Client: What are we starting from, and how does it sit?

Consultant: The target is a gammaproteobacterial sn-glycerol-3-phosphate transporter, and the binder is a 74-residue minibinder. All structures and effects here are computed, not measured, with each outcome resting on how a model rates the predicted interface.

Client: These are the sequences.

Target: MKRSPRCYQPWLVLLLAMPFLPGSVSAELFQKGDKVHLQLGGYVHYRSSNDYEGPPLLGNIELNKKSNWLYGLSLFNNSYGDFSQYIYIGKKWELPQIYQPLQVKLTGGLLHGYTGRWKDKLAFNHNGFAPAIIPSIGLKKGRWATDLILLGDSGLLFTIGYDVIE

Starting binder: DREAQKKVFVLMMMLAGVDEDEGKEEYDKAMEKVEASGPEDEDEAFLLFMLYMGEVFEEAGKKLAEEEAEEENQ

Predicted starting complex, target first:
């Protein structure tokens, strides 16, 4: 007799809600060919065995300029269980010569939320703000995308995203 | 191109710290699941591939955590 595993996959539930999320897009920020992309995800690999803090979740909104410049905001639980925010700019490269859906991104910005007893874990952490550079590799076809976000030794983040405004 | 897709998938697995040969095996498993699901067109097959890729990365992370715990208990 098989017990079915719990079929609640949080990222699937959140993906169903993506088209209904309110998008506040100013006309002067949004130009023809730009896209507003929403991402949801969580940690897929976490190294610390003594670090139990519940599901590590991320929500993200990203403006994708026609020029492949990126502007975005991520809200997430960091690997230490603190609620964190990441505001960034970045660049996306499409690599169709390798594989048509393939894209890579490199973002740079400011992290906030490493405070209290964890503030000494980040170089240049000042008042809970720290600079960060975050690479990712992903696949995009149509409005759907998936990204593997590389957080170095802190872990991996896997997201599924959708272009809610084109 | 199936070969390009496999190479990119394996590269992503290696960036996550998984051995190249294991990455190839995980790709083959993921594609078996896509084919078993019986997608109607290429777009549905690709979406299913994305979803099964997430499952592969989650499972790989669990295995690595279990291996680290076992080594520490020696």
């Amino acid at each position: 007799m098989k017990r079915s595993p719990r079929c609640y996959q949080p990222w699937l539930v959140l993906l169903l809600a993506m088209p209904f999320l309110p998008g506040s897009v100013s006309a002067e920020l949004f130009q023809k060919g730009d896209k507003v992309h929403l991402q949801l995800g969580g940690y897929v690999h976490y190294r610390s065995s003594n670090d139990y803090e519940g599901p590590p979740l991320l929500g993200n909104i990203e403006l994708n300029k026609k020029s492949n410049w990126l502007y975005g905001l991520s809200l997430f639980n960091n690997s230490y269980g603190d609620f964190s925010q990441y505001i960034y700019i970045g660049k996306k490269w499409e690599l169709p010569q390798i594989y048509q859906p393939l894209q890579v991104k490199l973002t740079g910005g400011l992290l906030h939320g490493y405070t209290g007893r964890w503030k000494d874990k980040l170089a240049f952490n000042h008042n809970g703000f720290a600079p960060a550079i975050i690479p990712s590799i992903g696949l995009k076809k149509g409005r759907w995308a998936t990204d593997l976000i590389l957080l170095g030794d802190s872990g991996l983040l896997f997201t599924i995203g959708y272009d809610v405004i084109e | 191109d199936r070969e390009a897709q496999k190479k990119v998938f394996v590269l992503m697995m290696m960036l996550a710290g998984v051995d190249e040969d294991e990455g190839k095996e995980e790709y083959d498993k993921a594609m078996e699941k896509v084919e078993a699901s019986g997608p109607e067109d290429e777009d549905e097959a690709f979406l299913l591939f994305m979803l099964y890729m997430g499952e592969v990365f989650e499972e790989a992370g669990k295995k690595l955590a279990e291996e680290e715990a076992e080594e520490e208990n020696q």

Consultant: The binder lays its first and third helices against a largely hydrophobic face of the target's strands. The first reaches target Tyr99, Leu102, Ile137 and Leu148, while the third runs from around Trp144 past Phe158 to the loop bearing His45.

Client: What does F57H do in the first round?

Consultant: Binder Phe57 rests against target Val44, Leu148 and Phe158. Predicted affinity falls sharply with histidine, and no reliable binding position emerges. A smaller, more polar ring probably suits this greasy patch poorly in the starting design.

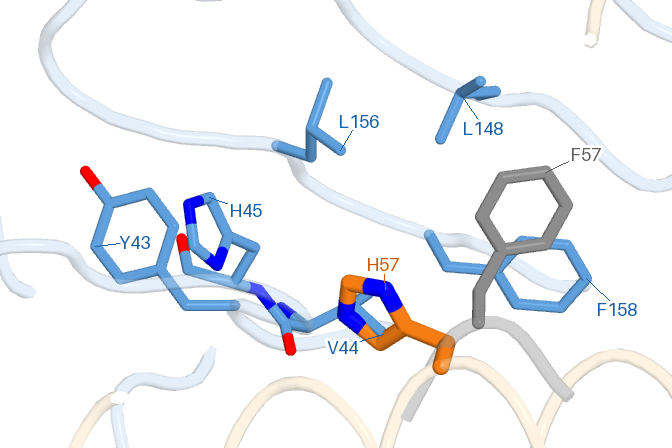
F57H laid onto the earlier pose near target Val44, Leu148 and Phe158, with the old side chain gray, the new one orange and target residues blue. Each close-up shows one of several predicted models, with close polar atoms joined by dashes; the text goes by what most predictions agree on, which may be fewer bonds.

Client: And M50Y?

Consultant: Binder Met50 lies across target Trp144, Ala145 and Thr146. The edit is predicted to destabilize the complex severely, leaving the binder's placement uncertain. A rigid, bulky ring may not fit where flexible methionine does.

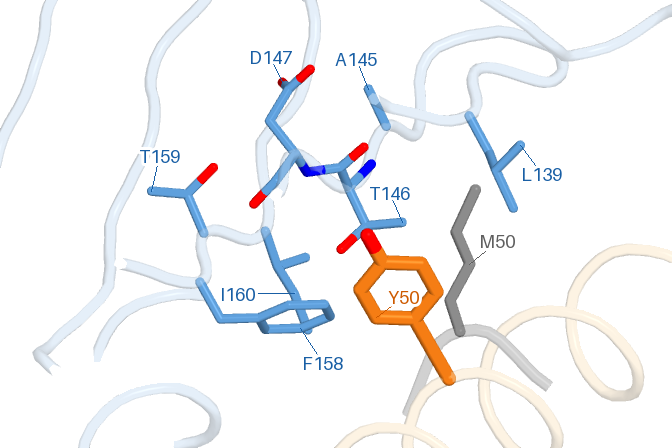
M50Y overlaid on the earlier pose, near target Ala145, Thr146 and Ile160.

Client: What about G61Y?

Consultant: Binder Gly61 only grazes target Val44 and His45. Computed binding goes down with tyrosine. The binder adopts another pose, with Tyr61 meeting target Leu110, Phe124, Phe129, Ala130 and Pro131 and hydrogen-bonding to the Phe129 backbone. That suggests the original arrangement lacks room for the ring.

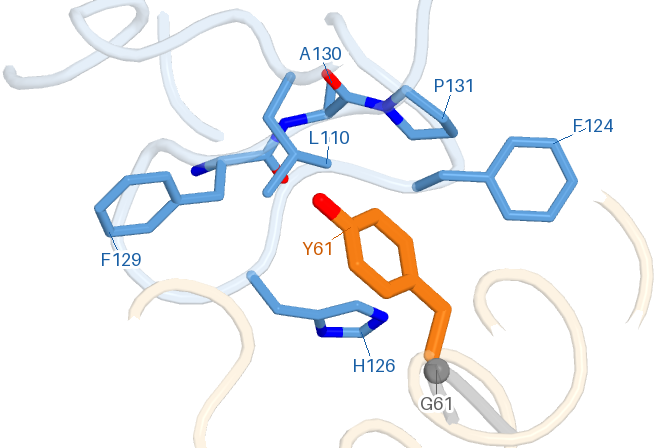
G61Y with the old binder laid onto the new pose, near target Leu110, Phe124 and Phe129.

Client: How does E55K fare?

Consultant: Binder Glu55 has no lasting contact with the target. Lysine comes out far behind in the prediction, without a dependable pose. The contacts don't explain this, though reversing a charge could disturb the binder itself.

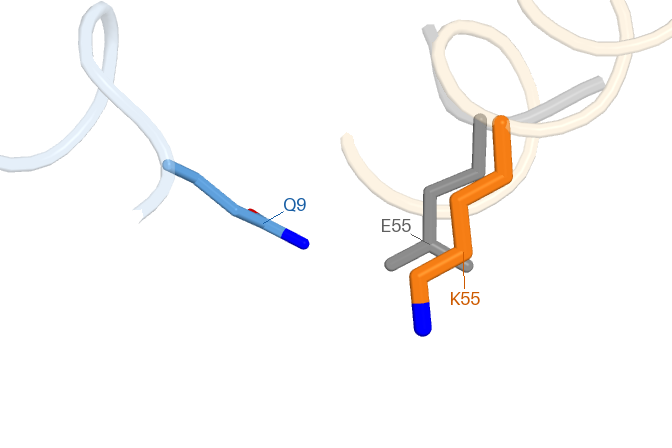
E55K overlaid on the earlier pose, with target Gln9.

Client: Suppose F46Y and L47I come together.

Consultant: Binder Phe46 touches target Pro101, Leu139 and Lys141, and binder Leu47 leans on target Trp144. The pair is expected to hurt badly, and the docking becomes uncertain. A buried hydroxyl or a beta-branched residue in the helix could be responsible, but this round cannot separate them.

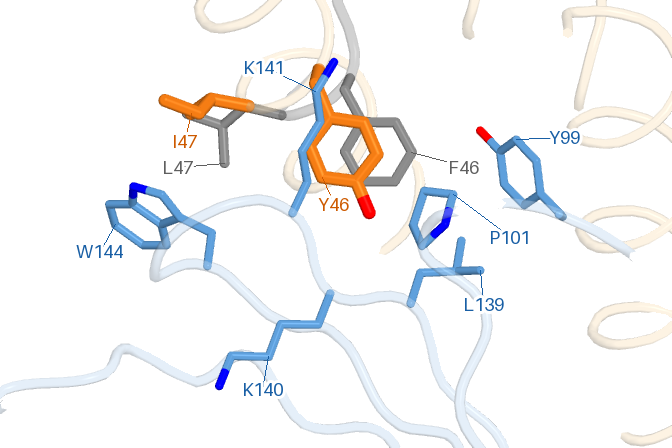
F46Y and L47I near target Pro101, Leu139, Lys141 and Trp144.

Client: What happens with E58A?

Consultant: Binder Glu58 just brushes target Val44. Predicted affinity rises, so this becomes the parent sequence. Alanine has the same faint contact, so the benefit may come from removing a charge beside a hydrophobic surface, or from alanine's preference for helices.

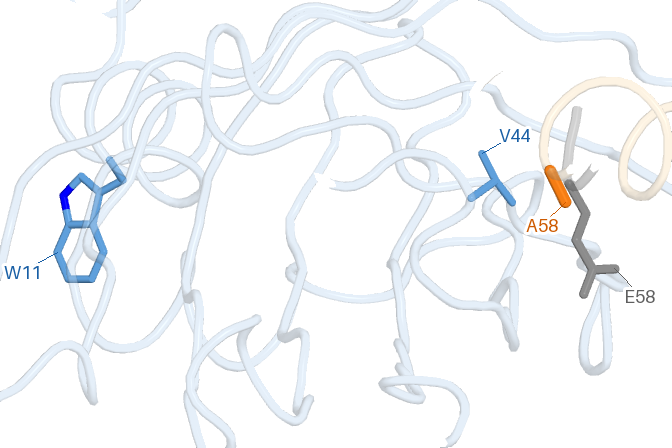
E58A near target Trp11 and Val44.

Client: And F57H on this parent sequence?

Consultant: Binder Phe57 still sits against target Val44, Leu148 and Phe158. Computed binding drops steeply, again with no trustworthy pose. Having Ala58 next door apparently does not make up for losing the phenyl ring.

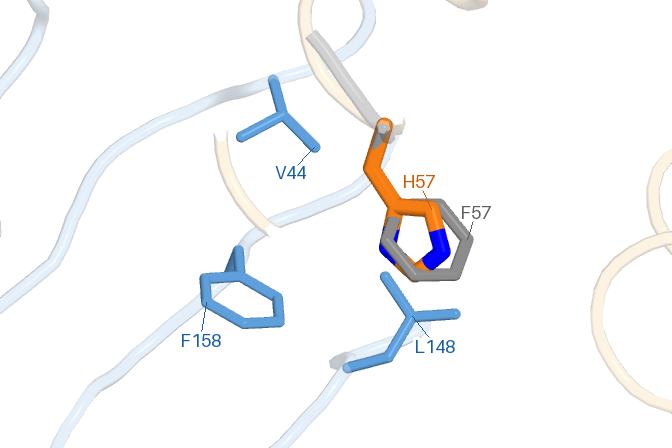
F57H overlaid on the earlier pose, near target Val44, Leu148 and Phe158.

Client: What does G61V give?

Consultant: Binder Gly61 lies lightly against target Val44, His45 and Tyr46. Valine comes out behind in the prediction. It presses on target Val44, and binder Met53 gains target Thr146, but binder Phe57 loses target Val44 and binder Leu64 loses target His45. As with tyrosine, added bulk seems to interfere with close approach.

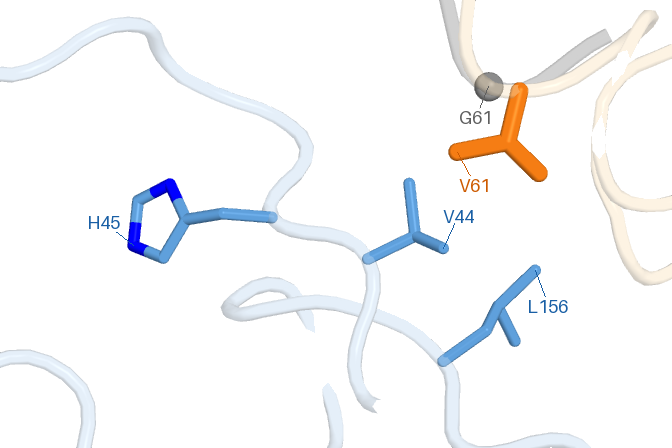
G61V near target Val44, His45 and Leu156.

Client: How about M50I with F57H?

Consultant: Binder Met50 contacts target Trp144, Ala145 and Thr146, while binder Phe57 contacts target Val44, Leu148 and Phe158. Together the edits are predicted to stabilize the complex, and both enter the parent sequence.

Ile50 gives up target Trp144 and reaches Ile160, while His57 keeps Val44 and Phe158. Binder Met12, Leu15 and Phe46 gain target Leu139, Leu148 and Lys140, respectively. Since F57H alone does poorly in the prediction, Ile50 seems to reseat the helices in a way that accommodates histidine. M50I is not tested alone, so whether His57 adds anything is unknown.

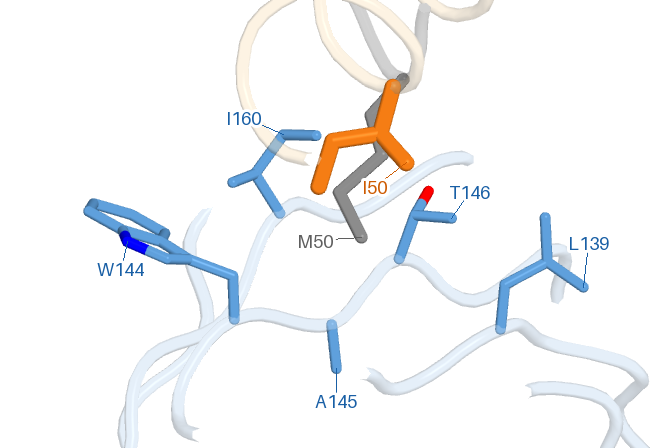
M50I near target Trp144, Ala145, Thr146 and Ile160.

Client: What follows from E68A?

Consultant: Binder Glu68 now lies against target Arg47 and hydrogen-bonds to the backbone of target Ser48. Computed binding goes up, and the parent sequence takes on the edit. Ala68 simply nestles against Ser48. Perhaps the glutamate's polar contacts do not repay the cost of confining a long, charged side chain.

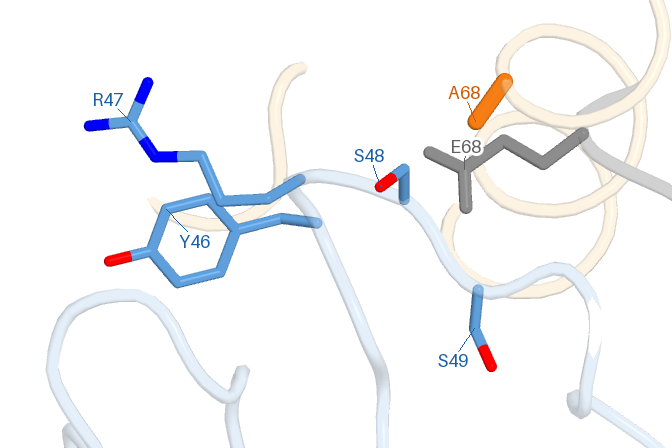
E68A near target Tyr46, Arg47 and Ser48.

Client: And L15K together with G17K?

Consultant: Binder Leu15 meets target Leu148, while binder Gly17 sits in a loop without consistent target contact. Predicted affinity falls a long way, and no convincing pose remains. Lysine could bury a charge at position 15 or strain the loop at 17.

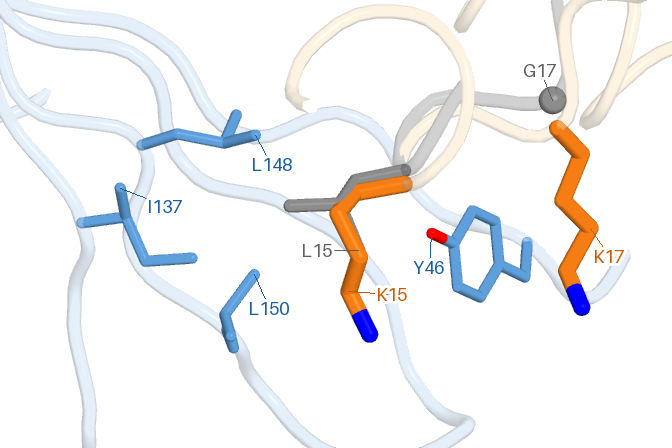
L15K and G17K with target Tyr46, Ile137, Leu148 and Leu150.

Client: What about L47E plus E72A?

Consultant: Binder Leu47 rests on target Trp144, and binder Glu72 hydrogen-bonds to target Ser48. This variant comes out far behind in the prediction, its placement unresolved. It puts a charge against an aromatic ring and removes a hydrogen-bonding group, and either could matter.

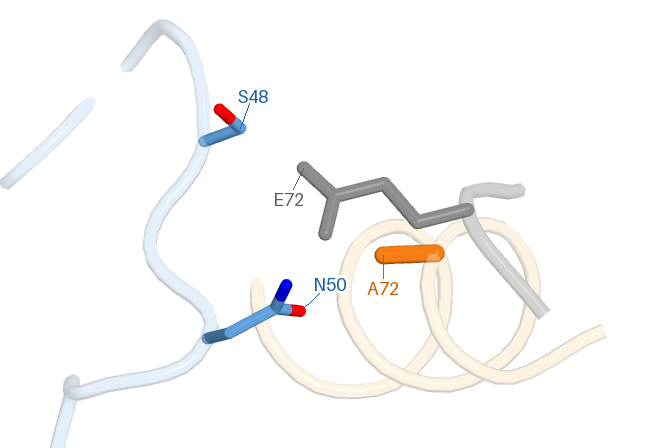
E72A overlaid on the earlier pose, near target Ser48 and Asn50.

Client: What does L15K do by itself?

Consultant: It replaces the binder leucine touching target Leu148, and is predicted to destabilize the complex greatly. Again there is no reliable pose. So L15K is enough for a loss like the earlier pair's, probably because this hydrophobic spot tolerates charge poorly.

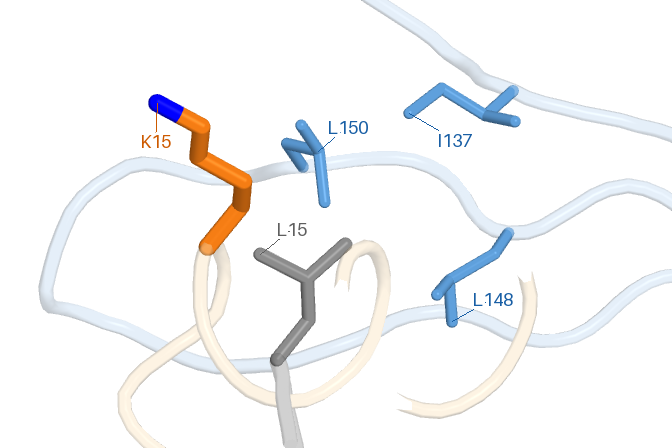
L15K near target Ile137, Leu148 and Leu150.

Client: And F49K?

Consultant: Binder Phe49 only skims target Leu139. Lysine is expected to hurt a great deal, and the binder finds no clear seat. So faint a contact hardly explains that; the ring may support the binder's own core.

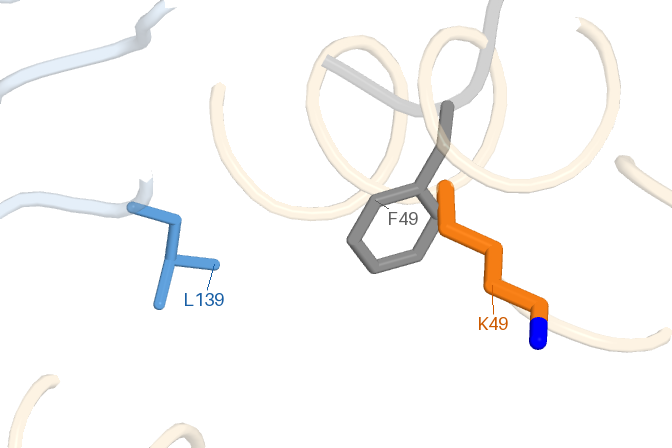
F49K near target Leu139.

Client: How do I50V and A65S fare together?

Consultant: Binder Ile50 touches target Ala145, Thr146 and Ile160, and binder Ala65 grazes target His45. Computed binding goes down sharply. Val50 keeps Thr146 and Ile160 but loses Ala145, while Ser65 hydrogen-bonds to the His45 backbone. Valine may underfill the site, or serine may weaken the helix; neither is isolated.

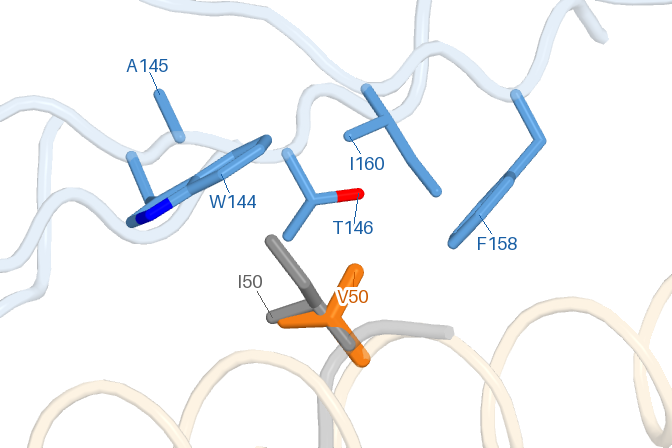
I50V near target Ala145, Thr146 and Ile160.

Client: What about L47F?

Consultant: Binder Leu47 leans on target Trp144. Predicted affinity is about unchanged, and the parent sequence keeps leucine. Phenylalanine meets the same tryptophan, suggesting either side chain covers it adequately.

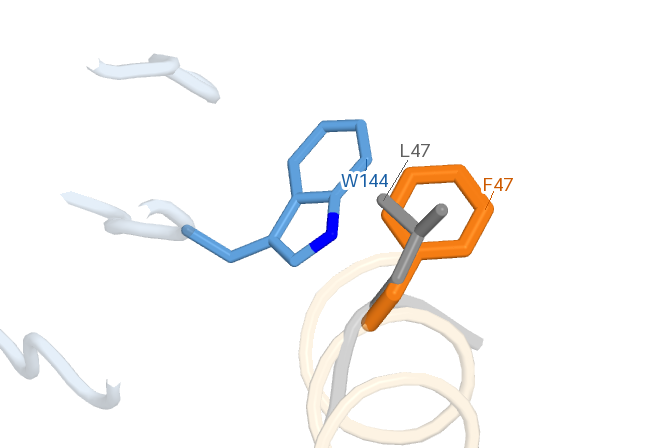
L47F beside target Trp144.

Client: And A4Y with G61W?

Consultant: Binder Ala4 sits against target Tyr99, and binder Gly61 barely reaches target Val44 and His45. The pair is expected to hurt severely, with no credible pose. Crowding by Trp61 would fit the valine and tyrosine results, but Tyr4 may contribute too.

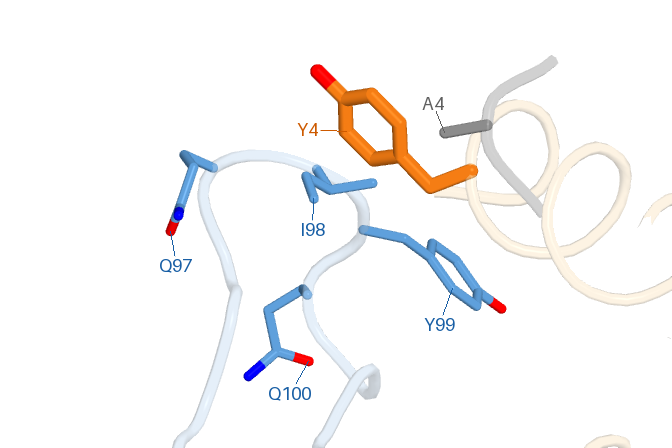
A4Y overlaid on the earlier pose, near target Ile98, Tyr99 and Gln100.

Client: Which design is best overall?

Consultant: The one carrying M50I, F57H, E58A and E68A. It comes out far ahead of the start in the prediction, with a confidently modelled interface.

Final binder: DREAQKKVFVLMMMLAGVDEDEGKEEYDKAMEKVEASGPEDEDEAFLLFILYMGEVHAEAGKKLAEEAAEEENQ

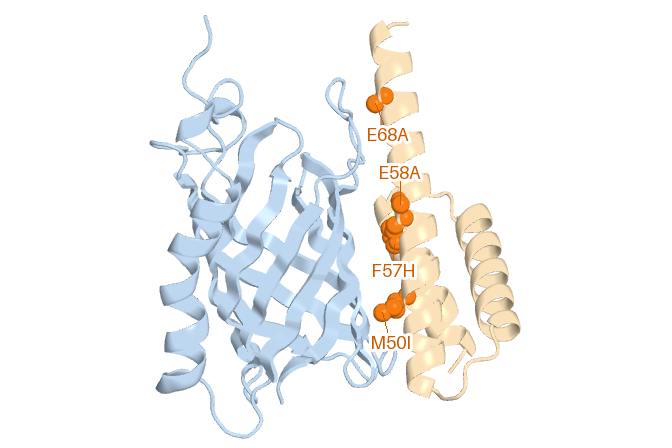
The final complex, with the target pale blue, the binder pale orange and side chains that differ from the start as orange spheres.

Client: So what does this target want from a binder?

Consultant: The predictions favor hydrophobic coverage of its strands. On the first helix, binder Ala4, Gln5 and Val8 gather around target Tyr99, while Met12 and Leu15 cover target Leu148. On the third, binder Phe46 lies along target Leu139 to Lys141, leucine or phenylalanine at 47 covers target Trp144, and Ile50 fits against target Ala145, Thr146 and Ile160. Binder Met53 and His57 meet target Phe158, though histidine is favored only in company with Ile50.

Near target Val44 and the following loop, the predictions favor small binder residues: glycine at 61 and alanine at 58 and 68. Polar links remain at the edges, from binder Gln5, Glu42 and Glu72 to target Tyr99, Lys141 and Ser48, respectively. The predictions argue against tyrosine at binder position 50, added bulk at 61, and lysine at 15, 49 or 55, even where the original residue scarcely meets the target.